The target was a tail assembly chaperone from Lactobacillaceae: MTVKINAKKLGIKAPVEVKESNRNFLKILKIQKQMLKVQTLSEDASDEDLLTTTIESNEAVIDFITDILRLDSKHADKLMDLSTEETGELMQQIILKLQHQDPEELNEAQADEAEEQLTETEKK

Starting nanobody, numbered sequentially along the chain: QLQLVESGGGLVQAGGSMRLSCAASGTISNYEVGWHRQAPGKQRELVAKLSSVSTYWDDSVKGRFTISRDNTKNTVYLQMNSLKVEDTAVYYCAARHTLVLLLEYWGQGTQVTVSS

Predicted starting complex, target first:
């Protein structure tokens, strides 16, 4: 079984199919472990610790995306040209879809939240 | 630069409920978001935080508070149930970028007062 990843920011027009396999599950766990280091950093972490973790996390995210999408050298180079915002969003899409936890999957195709200024924000 | 504005605080009786909101001035999808609180004369403490991969909350609020976010509205919520007098504090919304960890932003805070 596969999930479909939107990788248009990398210049890949068709959705990339990613297999739901033990191999890919372990890659998810590895990147999630790295992101947990971010969450568990001390409130008093030094700037050096913050920078070290930032470097490690960006390297890990780039490696994760390259590996799980099986990017060739052309598209891997395109990934290096993305902003950190675009890179983080792509990582989140991959993880959420492979874990079936993407509540935004239908909303990406529905009403434009940025253009609807009067969208209700609270239900209860 | 990201701006965070809290709302929803006020006075509530013990045992009651309250919902705090934090409106962000921009996209928060790449941020770890959270709530901290500072009681009078005390150090500020982490209450709960939420990332794309996990949720953390302090043991003192476990089972009573729920953190959530709506990335389409750039808003973070803290649902507080079964409130205790010890929950009285100024509550701050915070956001830290998950890939640029030096980028951290804080709101001005909202007062929550729990009366017996």
């Amino acid at each position: 079984m596969t999930v479909k990843i939107n990788a248009k920011k990398l210049g890949i027009k068709a959705p990339v199919e990613v297999k739901e396999s033990n191999r890919n599950f372990l890659k998810i766990l590895k990147i999630q472990k790295q992101m947990l280091k971010v969450q568990t950093l001390s409130e008093d972490a030094s700037d050096e610790d913050l920078l070290t973790t930032t470097i490690e996390s960006n390297e890990a995210v780039i490696d994760f995306i390259t590996d799980i999408l099986r990017l060739d050298s052309k598209h891997a180079d395109k990934l290096m040209d993305l902003s950190t915002e675009e890179t983080g969003e792509l990582m989140q899409q991959i993880i959420l879809k492979l874990q079936h936890q993407d509540p935004e999957e239908l909303n990406e195709a529905q009403a434009d939240e940025a253009e609807e200024q009067l969208t209700e924000t609270e239900k209860k | 630069q990201l701006q965070l504005v809290e709302s929803g605080g006020g006075l509530v009786q013990a045992g009651g409920s309250m919902r705090l909101s934090c409106a962000a001035s921009g996209t928060i999808s790449n941020y770890e978001v959270g709530w901290h609180r500072q009681a009078p004369g005390k150090q500020r403490e982490l209450v709960a935080k939420l990332s794309s991969v996990s949720t953390y909350w302090d043991d003192s609020v476990k089972g009573r508070f729920t953190i959530s976010r709506d990335n389409t509205k750039n808003t973070v919520y803290l649902q507080m149930n079964s409130l205790k007098v010890e929950d009285t504090a100024v509550y701050y919304c915070a956001a830290r970028h998950t890939l640029v960890l030096l980028l951290e932003y804080w709101g001005q805070g909202t007062q929550v007062t729990v009366s017996s």

All structures and binding effects described here were computed, not measured.

The first mutant carried L101→A in the binder's CDR3, where leucine lay against target residues V38, L50, T53 and T54 and made a backbone hydrogen bond to T54. It ranked worse than the start, which remained the current lead. No reliable pose emerged, but alanine was probably too short to cover this helical patch.

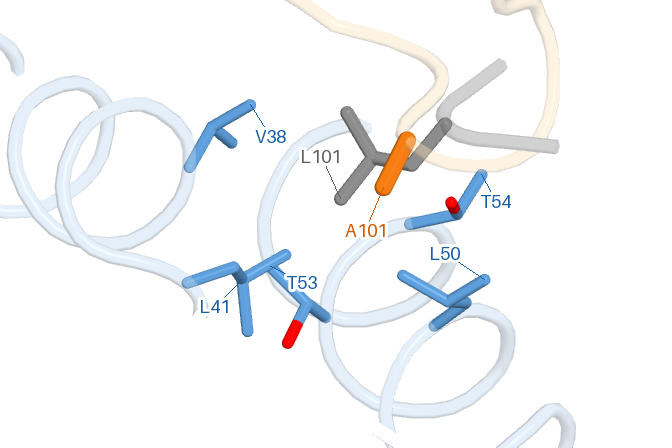
L101→A beside target V38, L50, T53 and T54, with the old side chain gray, the new one orange and target residues blue. Throughout, dashed lines are the polar contacts of just the one model drawn; the description keeps to bonds found in a majority of the models.

In CDR2, K49→E replaced a lysine that rested on target Q39 and hydrogen-bonded to its backbone. Predicted affinity decreased. The complex could not be modelled with confidence; a likely cause was that glutamate cannot donate a hydrogen bond to a backbone carbonyl as lysine can.

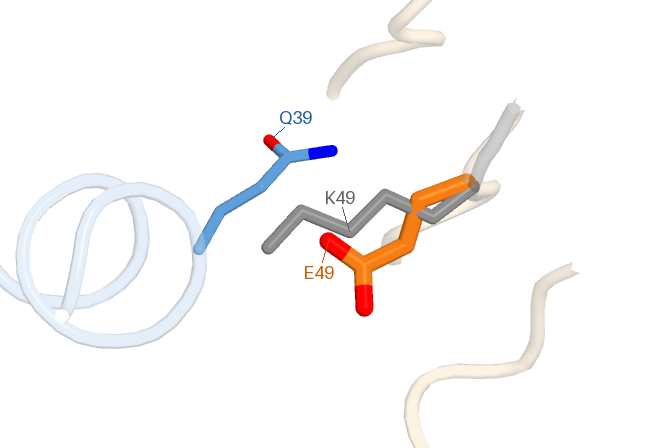
K49→E near target Q39, with the mutant overlaid on the earlier pose.

The CDR1 mutation S29→I altered a serine whose backbone hydrogen-bonded to target Q92. This mutant ranked better and became the current lead. In a shifted pose, isoleucine packed against Q92, plausibly burying more surface than serine had. Binder L99 also traded packing against target N58 for T84, and binder N30 lost its hydrogen bond to Q92.

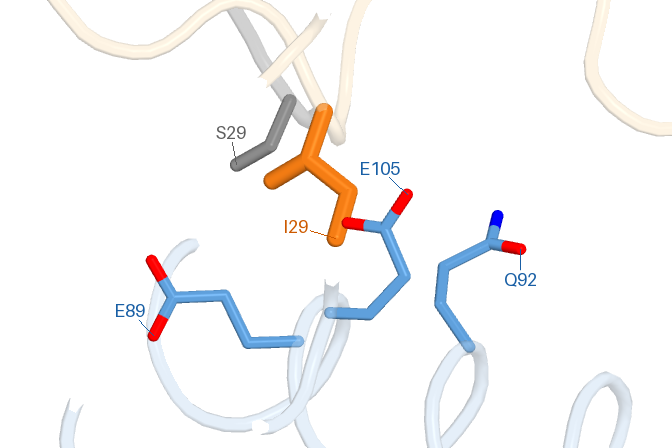
S29→I with target E89, Q92 and E105.

K49→Q + S54→D changed two CDR2 residues that both hydrogen-bonded to target Q39. The pair ranked far worse, and gave no dependable pose. Removing a positive charge while adding a negative one may have been unfavorable near target E43, although the effects of the two mutations could not be separated.

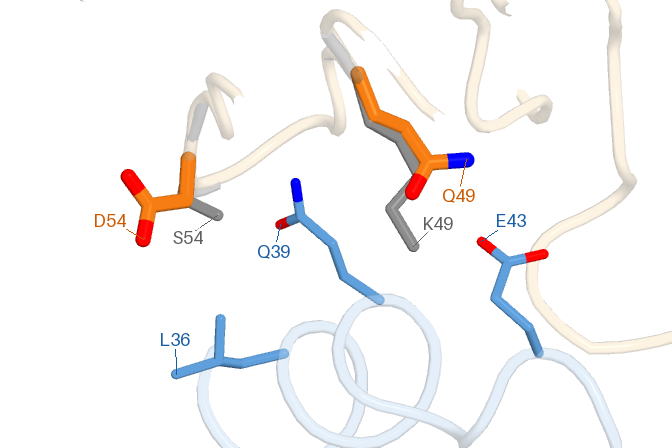
K49→Q + S54→D overlaid on the earlier pose, near target L36, Q39 and E43.

S54→G + V100→N replaced the CDR2 serine, bonded to target Q39 through both side chain and backbone, and a CDR3 valine that contacted target T84. Predicted affinity increased, and both mutations were carried forward. The pose moved: G54 kept the backbone bond to Q39, N100 only grazed target T54, and binder K49 gained packing against Q39, while binder L99 and L101 lost some packing. Glycine's flexibility may have helped CDR2 settle, but neither mutation was tested alone.

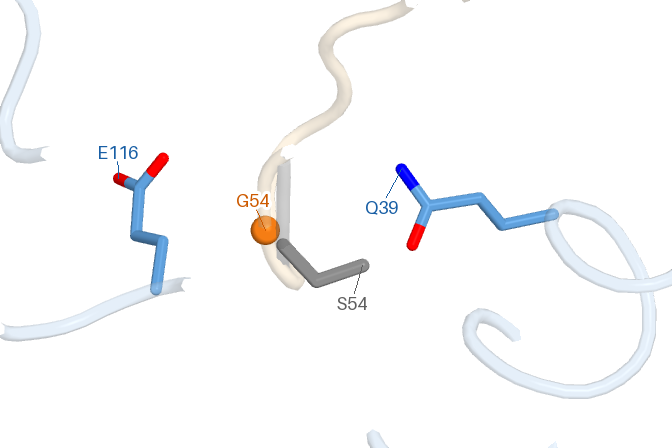
S54→G near target Q39 and E116, with the old binder overlaid on the new pose.

E32→V exchanged a CDR1 glutamate that leaned on target Q39. The mutant ranked better and took over as the current lead. Valine kept that contact, and as the pose adjusted, binder S52 gained a hydrogen bond to target Q92 while binder T98 and L99 met target V38 and T84, respectively. A small nonpolar side chain presumably spared the cost of partly burying a charge against an acidic target.

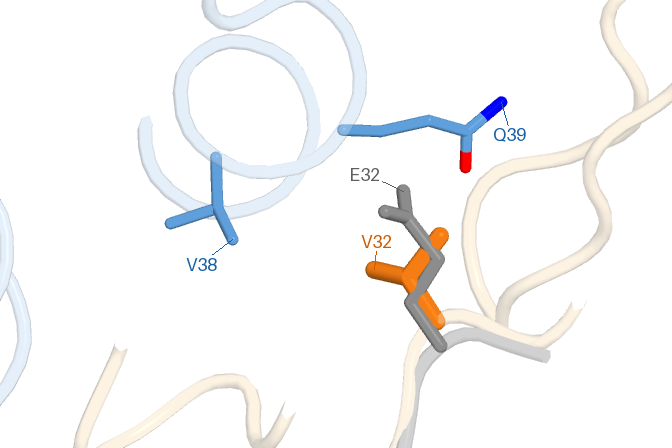
E32→V beside target V38 and Q39.

In CDR3, H97→V removed a histidine that both hydrogen-bonded to and lay against target E85. The result was a decrease in predicted affinity. Valine made no lasting target contact, and among other rearrangements binder N30 lost a hydrogen bond to E85. A nonpolar side chain seemed a poor partner for this carboxylate.

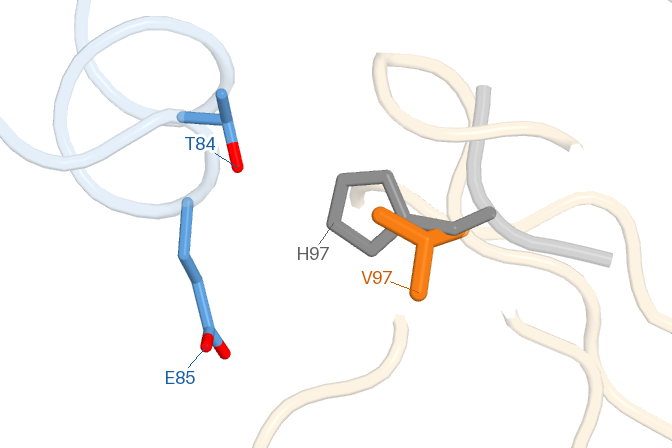
H97→V with target T84 and E85.

H97→N substituted asparagine for the same histidine facing target E85. The ranking was essentially unchanged, and H97 was retained. Asparagine only brushed target T84 and E85. Binder N30 exchanged its hydrogen bonds to E85 for one to target Q92, and binder T27 gained contact with target E89. These new contacts may have compensated, suggesting that a polar replacement was tolerable here even without the direct bond.

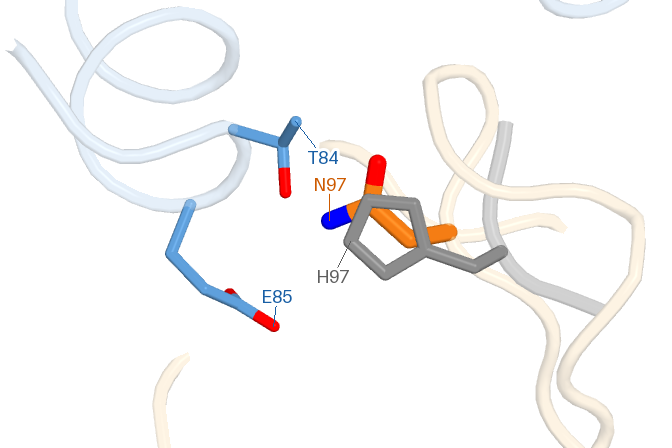
H97→N with target T84 and E85.

N30→Y changed a CDR1 asparagine that hydrogen-bonded to the side chain and backbone of target E85 and sat against target G88. It ranked worse than the current lead. Tyrosine covered target G88 and E89, but both bonds to E85 disappeared, as did the bond from binder S52 to target Q92. The ring's packing apparently did not repay these polar losses.

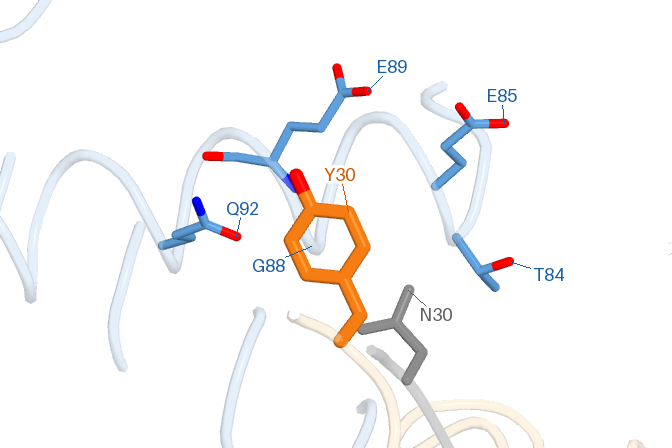
N30→Y among target E85, G88, E89 and Q92.

T55→N + L99→E involved a CDR2 threonine that scarcely reached target Q39 and a CDR3 leucine that contacted target S57 and T84, with a backbone hydrogen bond to target N58. Predicted affinity decreased sharply. The binder could not be placed reliably. Burying a carboxylate between target helices was the more plausible cause, though T55→N could have contributed.

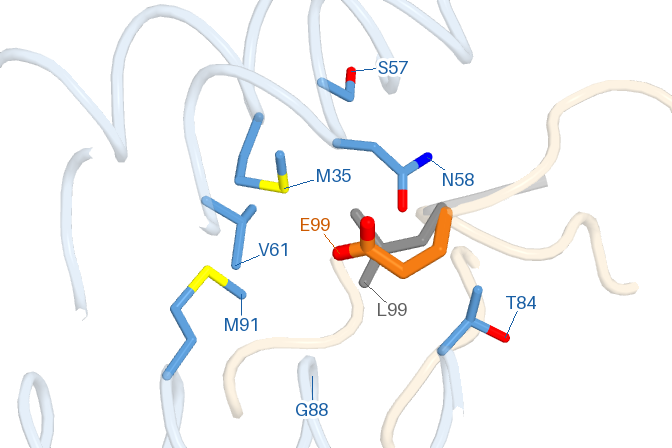
L99→E overlaid on the earlier pose, among target M35, S57, N58, V61 and T84.

T27→S trimmed a methyl group from a CDR1 residue in marginal contact with target E89. The mutant ranked about the same and was not adopted. The pose shifted and serine had no persistent target partner, consistent with a peripheral position that contributed little.

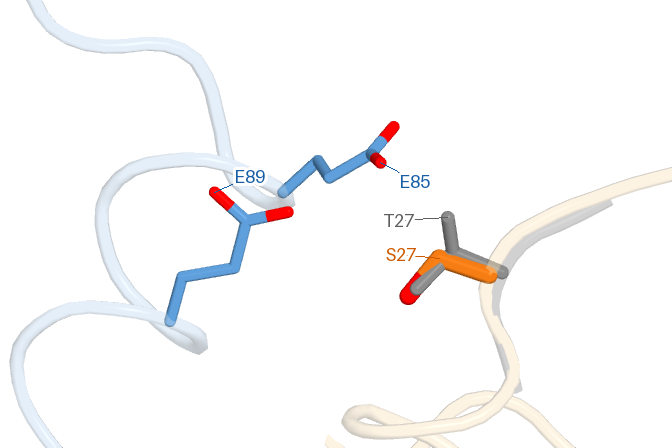
T27→S near target E85 and E89.

L101→G removed the CDR3 side chain nestled among target V38, L50, T53 and T54. A large decrease in predicted affinity followed. Glycine preserved the backbone hydrogen bond to T54 but none of the packing, and binder T98 lost contact with V38. The position's value therefore seemed to lie mainly in its buried nonpolar side chain.

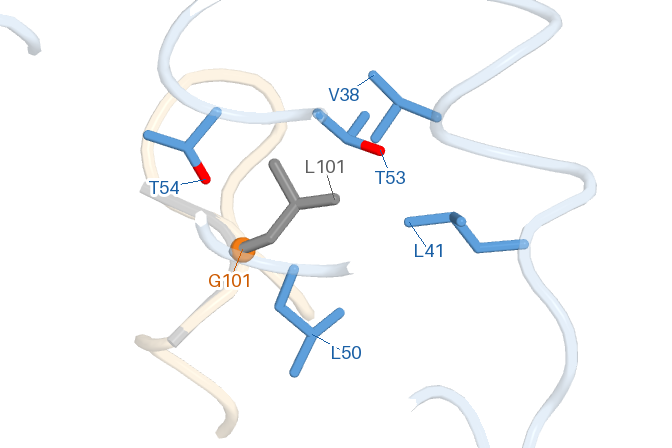
L101→G with target V38, L41, L50, T53 and T54.

L101→F put an aromatic ring in place of that leucine, on the same target patch. This mutant ranked far worse. Phenylalanine kept all of leucine's contacts and also reached target L41, so its own contacts did not explain the result. The ring may have displaced the rest of CDR3, since the pose shifted and binder T98 and L99 parted from target V38 and S57, respectively.

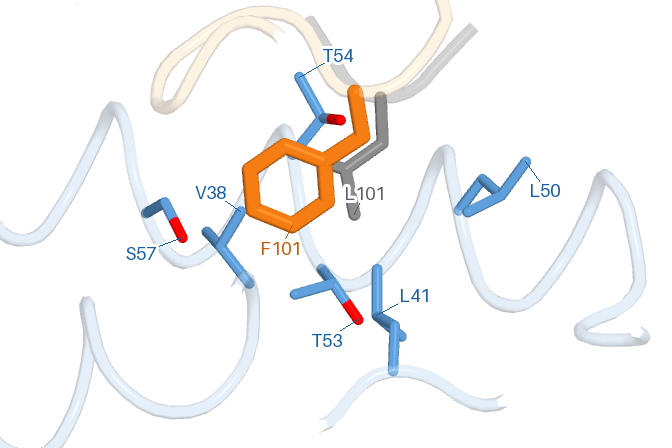
L101→F among target V38, L41, L50, T53, T54 and S57.

One residue along, L102→F replaced a leucine that touched target D47 and L50. Predicted affinity held roughly steady, and the current lead kept leucine. Phenylalanine maintained both contacts and added target L51, which suggested room for a larger side chain but little reward for it.

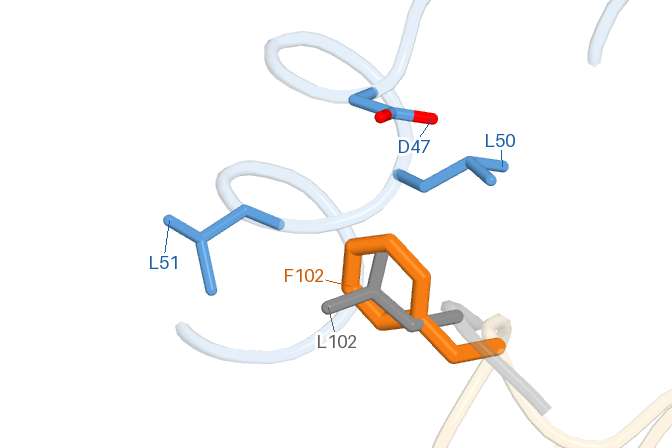
L102→F beside target D47, L50 and L51.

S51→A removed a CDR2 hydroxyl that hydrogen-bonded to target Q39. The mutant ranked worse. Alanine made only glancing contact with Q39, and in the altered pose binder G54 lost its bond to Q39, while binder V53 and T98 left target L36 and V38. Binder L99 gained packing against target N58. The hydroxyl probably helped to position the whole CDR2 loop.

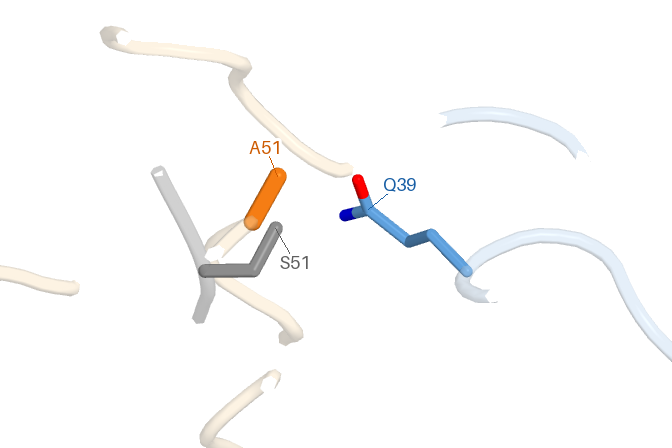
S51→A next to target Q39.

L101→I + L102→V changed the adjacent CDR3 leucines that together covered target V38, D47, L50, T53 and T54. The combination ranked far worse. In a shifted pose, I101 still met V38, L50 and T53 but lost both its packing and its backbone bond to T54, and V102 had no stable contact. Side chains branched close to the backbone may have fitted this loop poorly, though neither mutation was isolated.

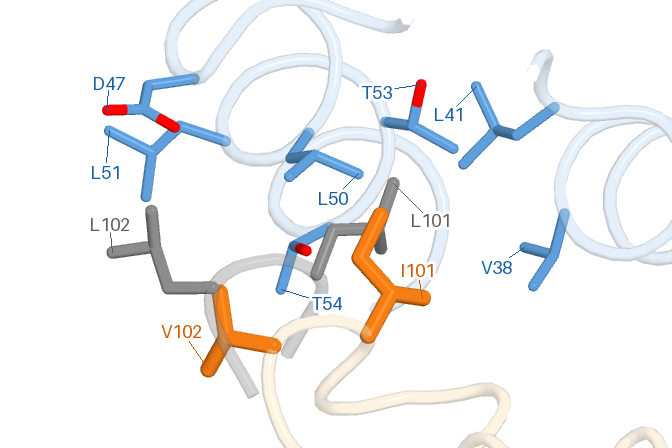
L101→I + L102→V with target V38, D47, L50, T53 and T54.

The best design overall carried S29→I + E32→V + S54→G + V100→N, ranked far better than the start, and had a confidently predicted interface.

Its sequence was: QLQLVESGGGLVQAGGSMRLSCAASGTIINYVVGWHRQAPGKQRELVAKLSSVGTYWDDSVKGRFTISRDNTKNTVYLQMNSLKVEDTAVYYCAARHTLNLLLEYWGQGTQVTVSS

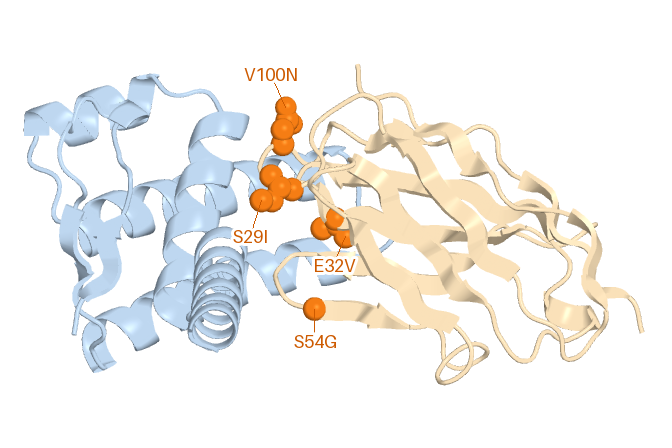
The final complex, with the target pale blue, the binder pale orange and side chains differing from the start as orange spheres.

Taken together, the predictions favored a binder that laid nonpolar CDR3 side chains on the target's helices and hydrogen-bonded to target Q39 and E85. Binder position 101 preferred leucine for the target's V38, L50, T53 and T54 patch. Binder L99 covered target S57 and T84, and position 102 accepted leucine or phenylalanine. Around target Q39, the favored binder residues were a hydroxyl-bearing serine at 51, an uncharged valine at 32 and a lysine at 49, which in the final model also formed a salt bridge with target E43. Glycine at 54 was favored jointly with asparagine at 100. Target E85 was best served by polar partners such as binder N30 and H97, and target Q92 by nonpolar packing from binder I29.

The predictions argued against shrinking or enlarging binder L101, removing the hydroxyl at 51, and placing tyrosine at 30, valine at 97 or glutamate at 32 or 49. On the weaker evidence of double mutants, they also disfavored acidic residues at 54 and 99 and β-branched residues at 101 and 102.